Target, a translation initiation inhibitor from Aedes albopictus: MASIVRKVVNTDKCPKVPAPFNQAVVAGQTVYCSGIMGMELGSLKLVNGGAGPEAAKALENLAVLLEAAGSSLANVVKTIILLTDIKDYGVVNDEYRKVFSDSFPARTCFAVKSLPMGASVEIEAIALAGNVVHTSTKLNSKM

Starting design, a 79-residue minibinder: SSNEADDAGLTPSEKDNRALAKMLYAQVKAWVAQSDSEEARILLEQVKEALEEGDTDRALDLVQEILADLGVDAIPIGQ

Co-folded model of the target and the binder:
Amino acid sequence: MASIVRKVVNTDKCPKVPAPFNQAVVAGQTVYCSGIMGMELGSLKLVNGGAGPEAAKALENLAVLLEAAGSSLANVVKTIILLTDIKDYGVVNDEYRKVFSDSFPARTCFAVKSLPMGASVEIEAIALAGNVVHTSTKLNSKM
Amino acid sequence: SSNEADDAGLTPSEKDNRALAKMLYAQVKAWVAQSDSEEARILLEQVKEALEEGDTDRALDLVQEILADLGVDAIPIGQ
Repeated sequence: MASIVRKVVNTDKCPKVPAPFNQAVVAGQTVYCSGIMGMELGSLKLVNGGAGPEAAKALENLAVLLEAAGSSLANVVKTIILLTDIKDYGVVNDEYRKVFSDSFPARTCFAVKSLPMGASVEIEAIALAGNVVHTSTKLNSKM
Repeated sequence: SSNEADDAGLTPSEKDNRALAKMLYAQVKAWVAQSDSEEARILLEQVKEALEEGDTDRALDLVQEILADLGVDAIPIGQ
């Protein structure tokens, strides 16, 4: 019976907080990222400007974390977007479209009562590590 | 969508929020109809007025207020 590798990933290139979670865990070929907020690496504070700038920074942090996990934004297959104000849906989408412009992951989005540090947005991702072959069917272009 | 002609001149962000507001209005309308909350009923009429005026931000704020009144702590947006 073949073993399944479970690899813990933490990188100093992403904001770290002392809490009972890892930044990412790789199980076989799948990368599971903790929820990521728009934090500055050095100050460990949220970037100013609300949900738009926070989403941009969160996606930047996500890209750095995925690289450390042997993956990339191009290999993200699922995102979960948490908002604290549904009015931020559109501006977060603007930043999201810049990052996933070639092929969108599957996605769940919902608003919650609050996020840590008073964040406006948190982004969780699941991605594939290693060499990934990307395919599509012609019917997907209609969706 | 059936609403894309109404979206003329809107940014992508504004189009997304307008579609969200219309979808959530339909959803909360069904929940308010099954509620005994007079406050939620009054707020629902204000959402309708906000949408008719094109005031998407006000409509979304009022939707969130209705959901709080109904005890809904998480708002599913779908995607």

The site combines a target helix (I86 to R97) with a target strand (R107 to V112), plus the loop residues D85 and K113. Binder helices 1 and 3 rest against the helix, and the binder's C-terminal segment pairs with the strand through backbone hydrogen bonds. Residue numbers up to 79 refer to the binder here, and higher numbers to the target.

All structures and effects on binding are computed predictions, plausible at best, and none is a measurement. Each design is compared with the baseline, the best sequence so far.

## Design 1

The substitutions are L20F+D61N+Q79M. L20 lies against target I86 and Y89, D61 forms a salt bridge with K87, and the Q79 backbone hydrogen-bonds to Y89 and R107. Computed binding goes down sharply, and no reliable complex emerges. Losing the salt bridge or crowding position 20 could each be responsible.

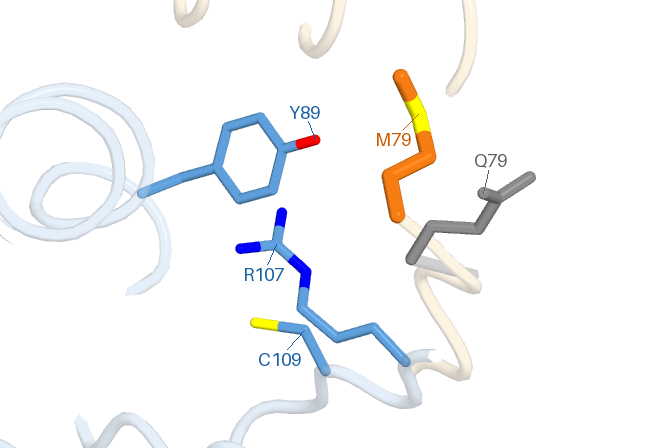
Q79M beside target Y89, R107 and C109, with the old side chain gray, the new one orange and target residues blue. Only one of the repeated predictions is pictured each time, with dashes for its possible hydrogen bonds; a bond that most other predictions lack is treated as absent in the text.

## Design 2

In S13P+D61Y+D73M, S13 contacts target G90 and hydrogen-bonds to the V91 backbone, D61 pairs with K87, and D73 grazes A111 to K113. The modelled interaction gets much weaker, again without a trustworthy placement. The D61 charge is missing once more, although proline could also disturb helix 1.

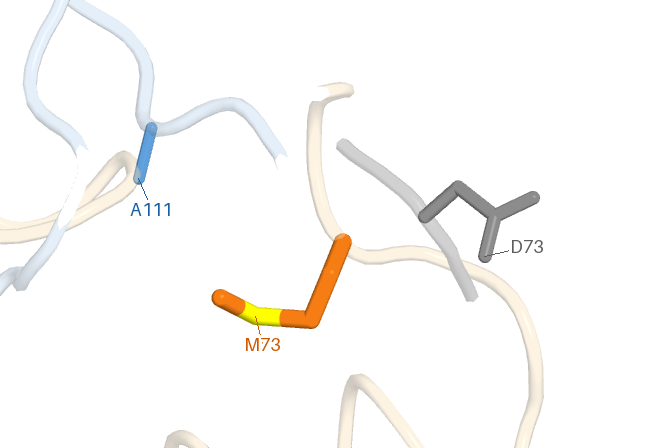
D73M near target A111, with the variant laid onto the earlier design's pose.

## Design 3

S13H+L20I alters two helix 1 residues, which touch target G90 and V91, and I86 and Y89, respectively. The pair is predicted to be neutral and is not kept. H13 adds a hydrogen bond to D94, while I20 leaves I86 and L24 takes up that contact. I75 loses its packing, so gains and losses may cancel.

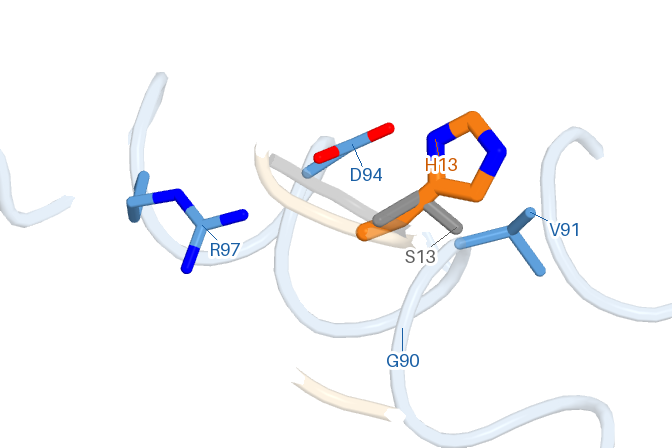
S13H with target G90, V91, D94 and R97.

## Design 4

A74V+Q79F replaces an alanine that skims target A111 and the glutamine whose backbone bonds to Y89 and R107. Computed binding is essentially unchanged, and the baseline stays. V74 reaches F110, to no evident benefit. F79 keeps both hydrogen bonds, probably because they do not involve the side chain.

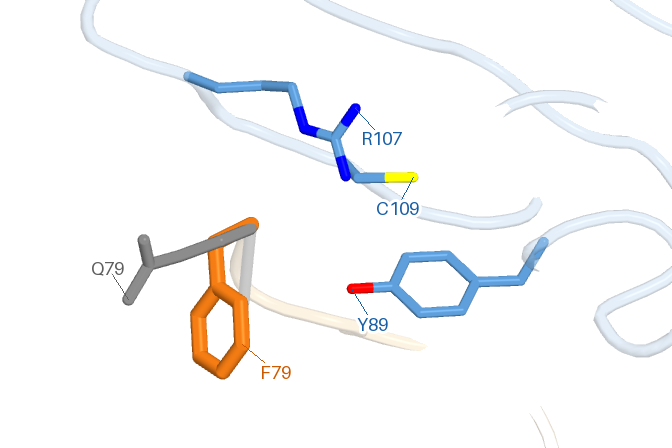
Q79F with target Y89, R107 and C109.

## Design 5

P76Y+G78P affects a proline in faint contact with target C109 and F110 and a glycine whose backbone bonds to C109. The modelled interaction gets stronger, and this becomes the baseline.

Y76 lies across T108 and F110. P78 gives up the C109 bond, but D73 gains a backbone bond to K113, A74 meets V112, and V63 meets I86 as I75 loses its packing. Better coverage of the target strand or a stiffer binder tail may explain the gain; the two substitutions are not separated.

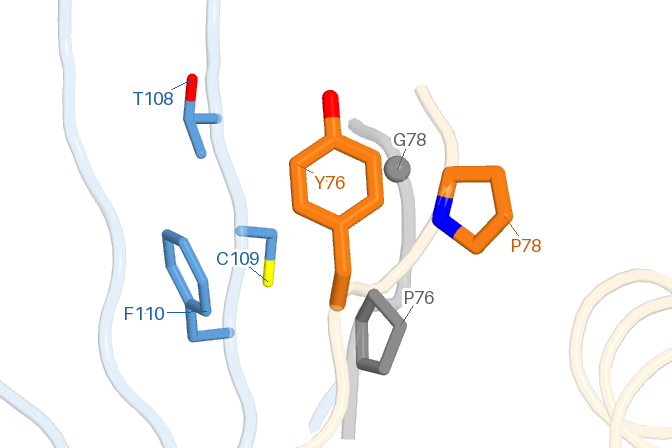
P76Y+G78P with target T108, C109 and F110.

## Design 6

In E38K+E39L+V63I, the two helix 2 glutamates have no lasting target contact, and V63 touches I86. The set is predicted to be neutral and is dropped. K38 and L39 stay clear of the target. I63 still meets I86, now joined by L24, while Q64 loses its bond to the I86 backbone. One extra carbon at 63 appears to fit.

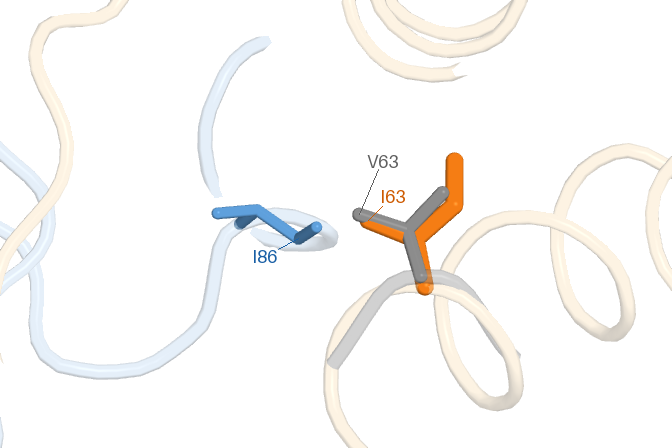
V63I beside target I86.

## Design 7

L20F+A74E+Y76E changes residues that contact target I86 and Y89 (L20), V112 (A74), and T108 and F110 (Y76). Computed binding goes down steeply. F20 keeps its partners, but both glutamates make only glancing contact, and Q64 loses its bond to the I86 backbone. Poorer strand packing or excess bulk at 20 may be the cause.

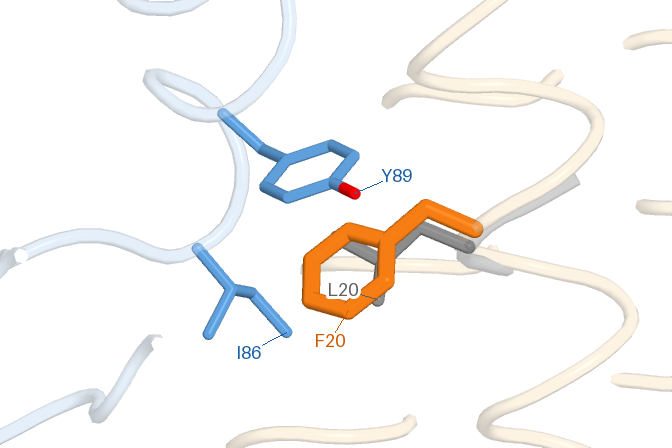
L20F with target I86 and Y89.

## Design 8

The substitutions are S13R+A74Y+I75P. S13 sits by target G90 and V91, A74 touches V112, and I75 pairs with the A111 backbone. The combination is predicted to be strongly deleterious.

R13 gains a salt bridge to D94 and P75 retains the A111 bond, but Y74 scarcely reaches the target. The backbone bond from D73 to K113, the Q64 bond to I86 and the V63 contact all disappear. Proline may distort the short binder strand, though its effect is not isolated.

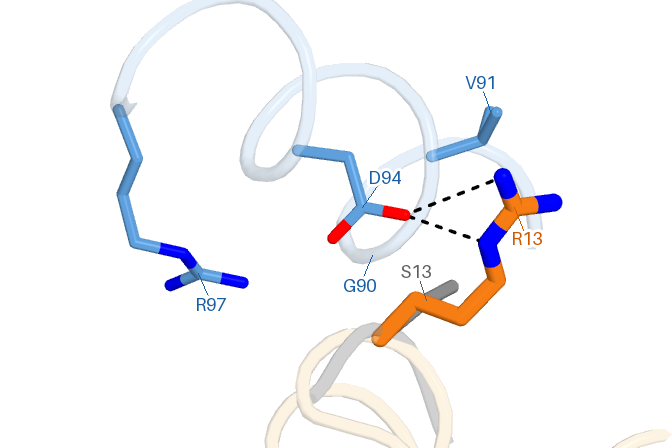
S13R with target G90, V91, D94 and R97.

## Design 9

V63Y+Q79Y replaces the valine against target I86 and a glutamine that, in this baseline, leans on and hydrogen-bonds to R107. The modelled interaction gets far weaker. Y63 still touches I86, and Y79 lies on Y89 with a backbone bond to R107, but Q64 loses its hydrogen bonds to both D85 and I86. Since phenylalanine was tolerated at 79 earlier, crowding by Y63 is the likelier cause.

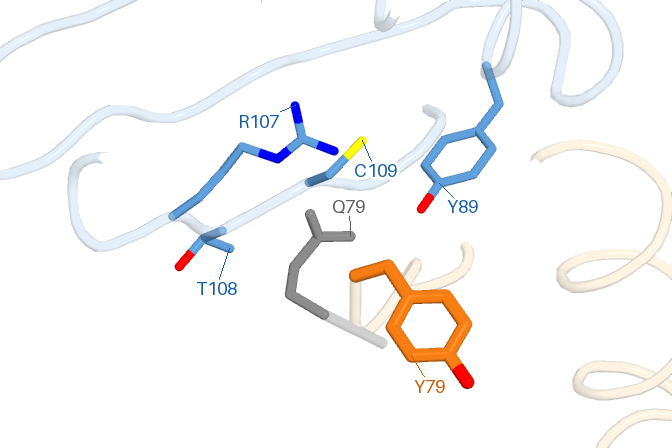
Q79Y with target Y89, R107, T108 and C109.

## Design 10

In S13T+L24F+D57E, S13 hydrogen-bonds to the target V91 backbone, L24 brushes I86, and D57 rests against K87. Computed binding goes down. T13 lacks the hydrogen bond, and E57 keeps the K87 contact. F24 now presses on I86, while Q64 loses its contact there and its bond to D85. The larger ring may displace Q64.

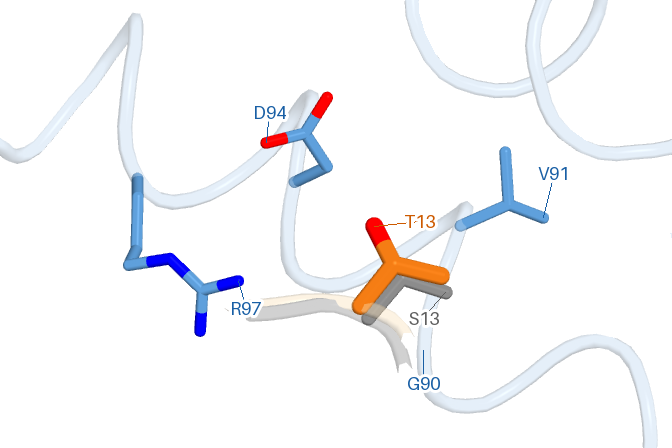
S13T with target G90, V91, D94 and R97.

## Design 11

P12F+D73N changes a proline at the fringe of target D94 and R97 and an aspartate holding K113 by both a backbone bond and a salt bridge. The predicted effect is neutral, so the baseline stands. F12 remains peripheral. N73 keeps only the backbone bond, suggesting that the salt bridge is dispensable.

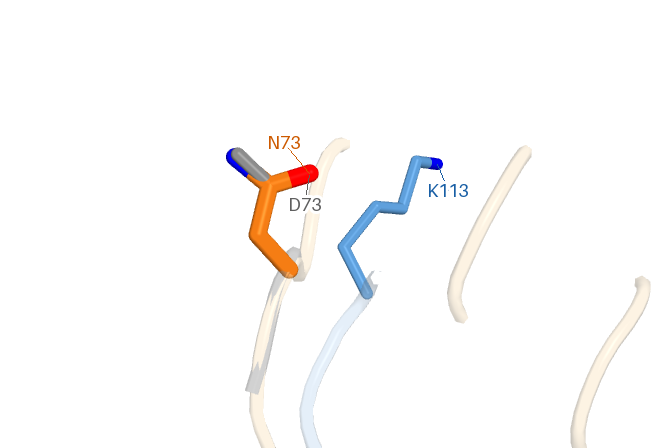
D73N beside target K113.

## Design 12

In E4P+S13A+A74R, E4 has no persistent target contact, S13 meets G90 and V91, and A74 touches V112. Computed binding goes up, and all three are carried forward.

P4 stays off the interface, A13 fits against G90 and V91 without a hydrogen bond, and R74 lies on F110. I75 regains I86 as L20 and V63 leave it, and D73 loses its backbone bond to K113. Alanine may stabilize helix 1, and arginine's long aliphatic stem may suit the F110 ring, but neither is tested alone.

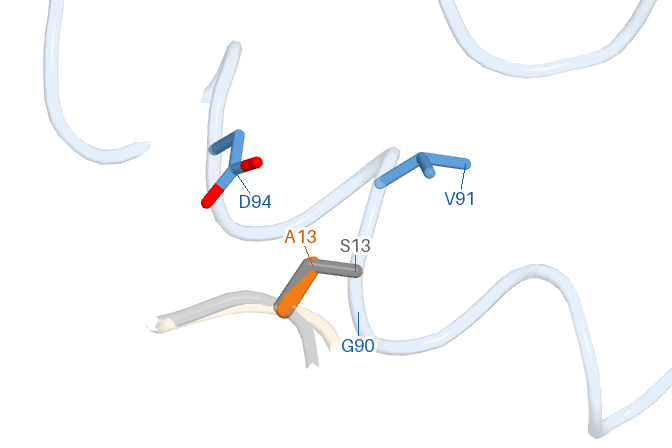
S13A with target G90, V91 and D94.

## Design 13

D57E+Q79E alters the residues against target K87 and R107, respectively. The modelled interaction is about as strong as before, and neither is kept. E57 still touches K87. E79 forms a salt bridge with R107 and a hydrogen bond to Y89, while D73 loses its salt bridge to K113. The new ion pair brings no net gain, perhaps because it is exposed to water.

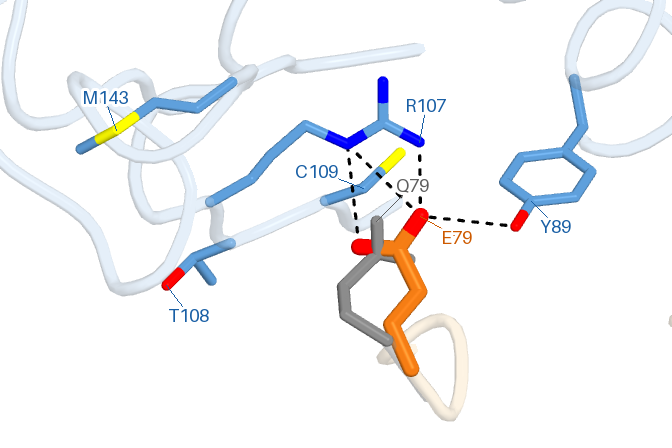
Q79E with target Y89, R107, T108, C109 and M143.

## Design 14

D73E+I75V lengthens the aspartate paired with target K113 and shortens the isoleucine touching I86 and A111. The pair is predicted to be deleterious. E73 largely disengages despite keeping its charge. V75 retains I86 and the A111 backbone bond but loses its packing against A111. Both positions may depend on side-chain length.

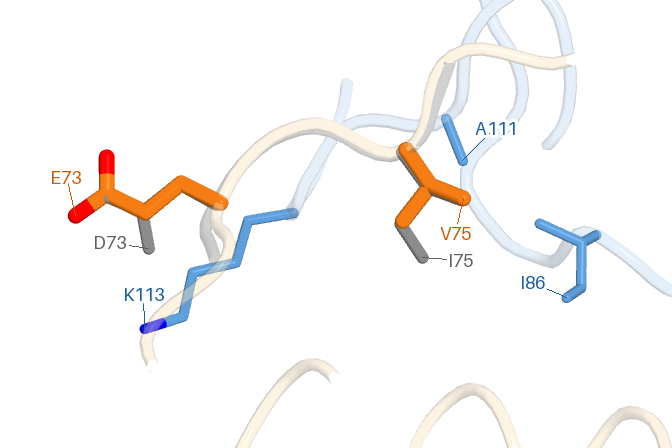
I75V+D73E with target I86, A111 and K113.

## Design 15

D57I+D73L replaces the aspartates next to target K87 and K113 with hydrophobic residues. The modelled interaction gets weaker. I57 still touches K87, but L73 makes almost no contact. With asparagine tolerated at 73 and methionine and glutamate appearing only in poorer designs, a short polar residue seems preferred there. Losing the charge at 57 may also contribute.

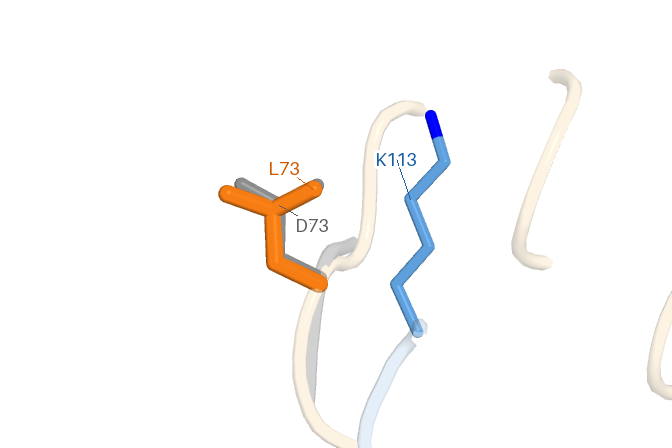
D73L beside target K113.

## Design 16

L20A+Y76E changes residues that now touch only target Y89 and F110, respectively. The pair is predicted to be beneficial and becomes the baseline.

A20 still meets Y89, and E76 contacts both T108 and F110. L24 takes over from I75 at I86, R74 adds V112, and D73 recovers its backbone bond to K113. Y76E also appears in design 7, there with F20 and E74, so its effect probably depends on context. A smaller residue at 20 may let the binder settle closer, and R74 may offset the charge of E76.

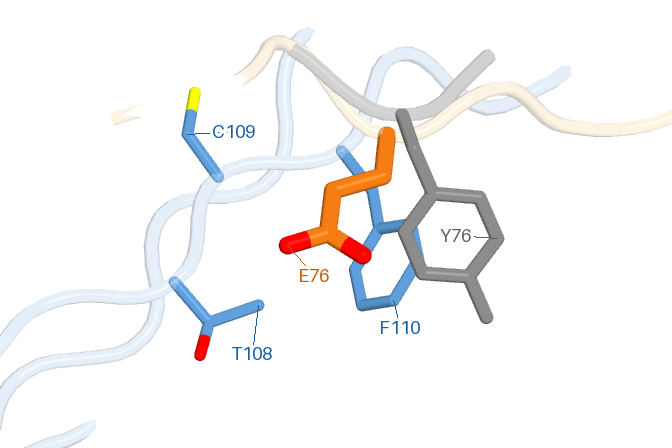
Y76E with target T108, C109 and F110.

## Design 17

In A13L+D16F+D61T, A13 sits against target G90 and V91. D16 touches Y89, hydrogen-bonds to N93 and forms a salt bridge with R97, and D61 pairs with K87. Computed binding goes down drastically, with no dependable complex, and the baseline is retained. Removing two salt bridges at once is a plausible cause, and leucine may also fit poorly at 13.

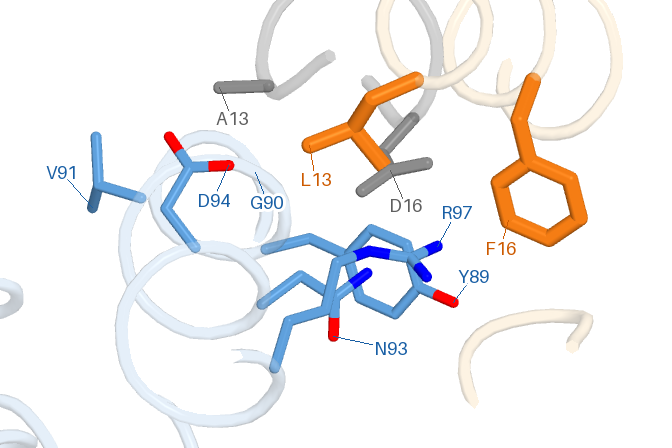
D16F+A13L with target Y89, G90, V91, N93, D94 and R97.

## Final design and preferences of the target

Design 16 is the best overall, with a confidently modelled interface and far stronger predicted binding than the start. It carries E4P+S13A+L20A+A74R+P76E+G78P.

Final sequence: SSNPADDAGLTPAEKDNRAAAKMLYAQVKAWVAQSDSEEARILLEQVKEALEEGDTDRALDLVQEILADLGVDRIEIPQ

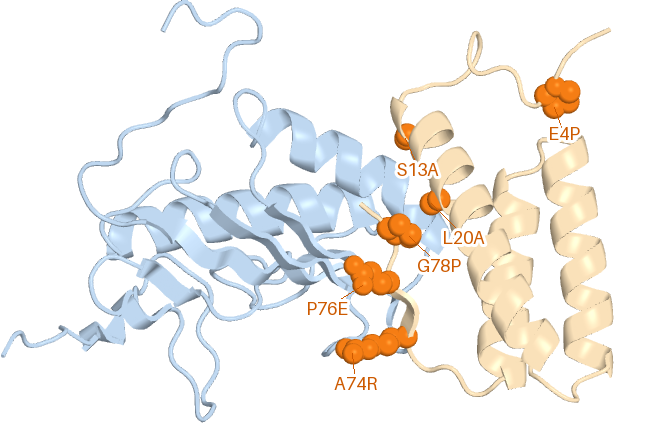
The final complex, with the target pale blue, the binder pale orange and side chains that differ from the start as orange spheres.

Along the target helix, the predictions favor small binder residues at 13 and 20, facing G90, V91 and Y89, with N17 bonding to the K87 and G90 backbone. They also favor keeping D16 opposite N93 and R97, and D61 opposite K87. Every design that replaces D61 loses a reliable complex, although each has other substitutions too. Around target I86, the preferred residues are the aliphatic L24 and L60, with Q64 bonding to D85 and the I86 backbone. Aromatic residues at 20, 24 or 63 occur only in designs with weaker predicted binding.

Along the target strand, the predictions favor backbone pairing of D73, I75 and I77 with K113, A111 and C109. Position 73 suits a short polar side chain, and 75 is best left as isoleucine. R74 and E76 cover T108, F110 and V112, and are followed by proline at 78. Position 79 accepts glutamine, glutamate or phenylalanine, and new salt bridges to R107 or D94 bring no predicted gain in the combinations tried. The main things to avoid are crowding I86, removing the D16 and D61 anchors, and disrupting the strand pairing.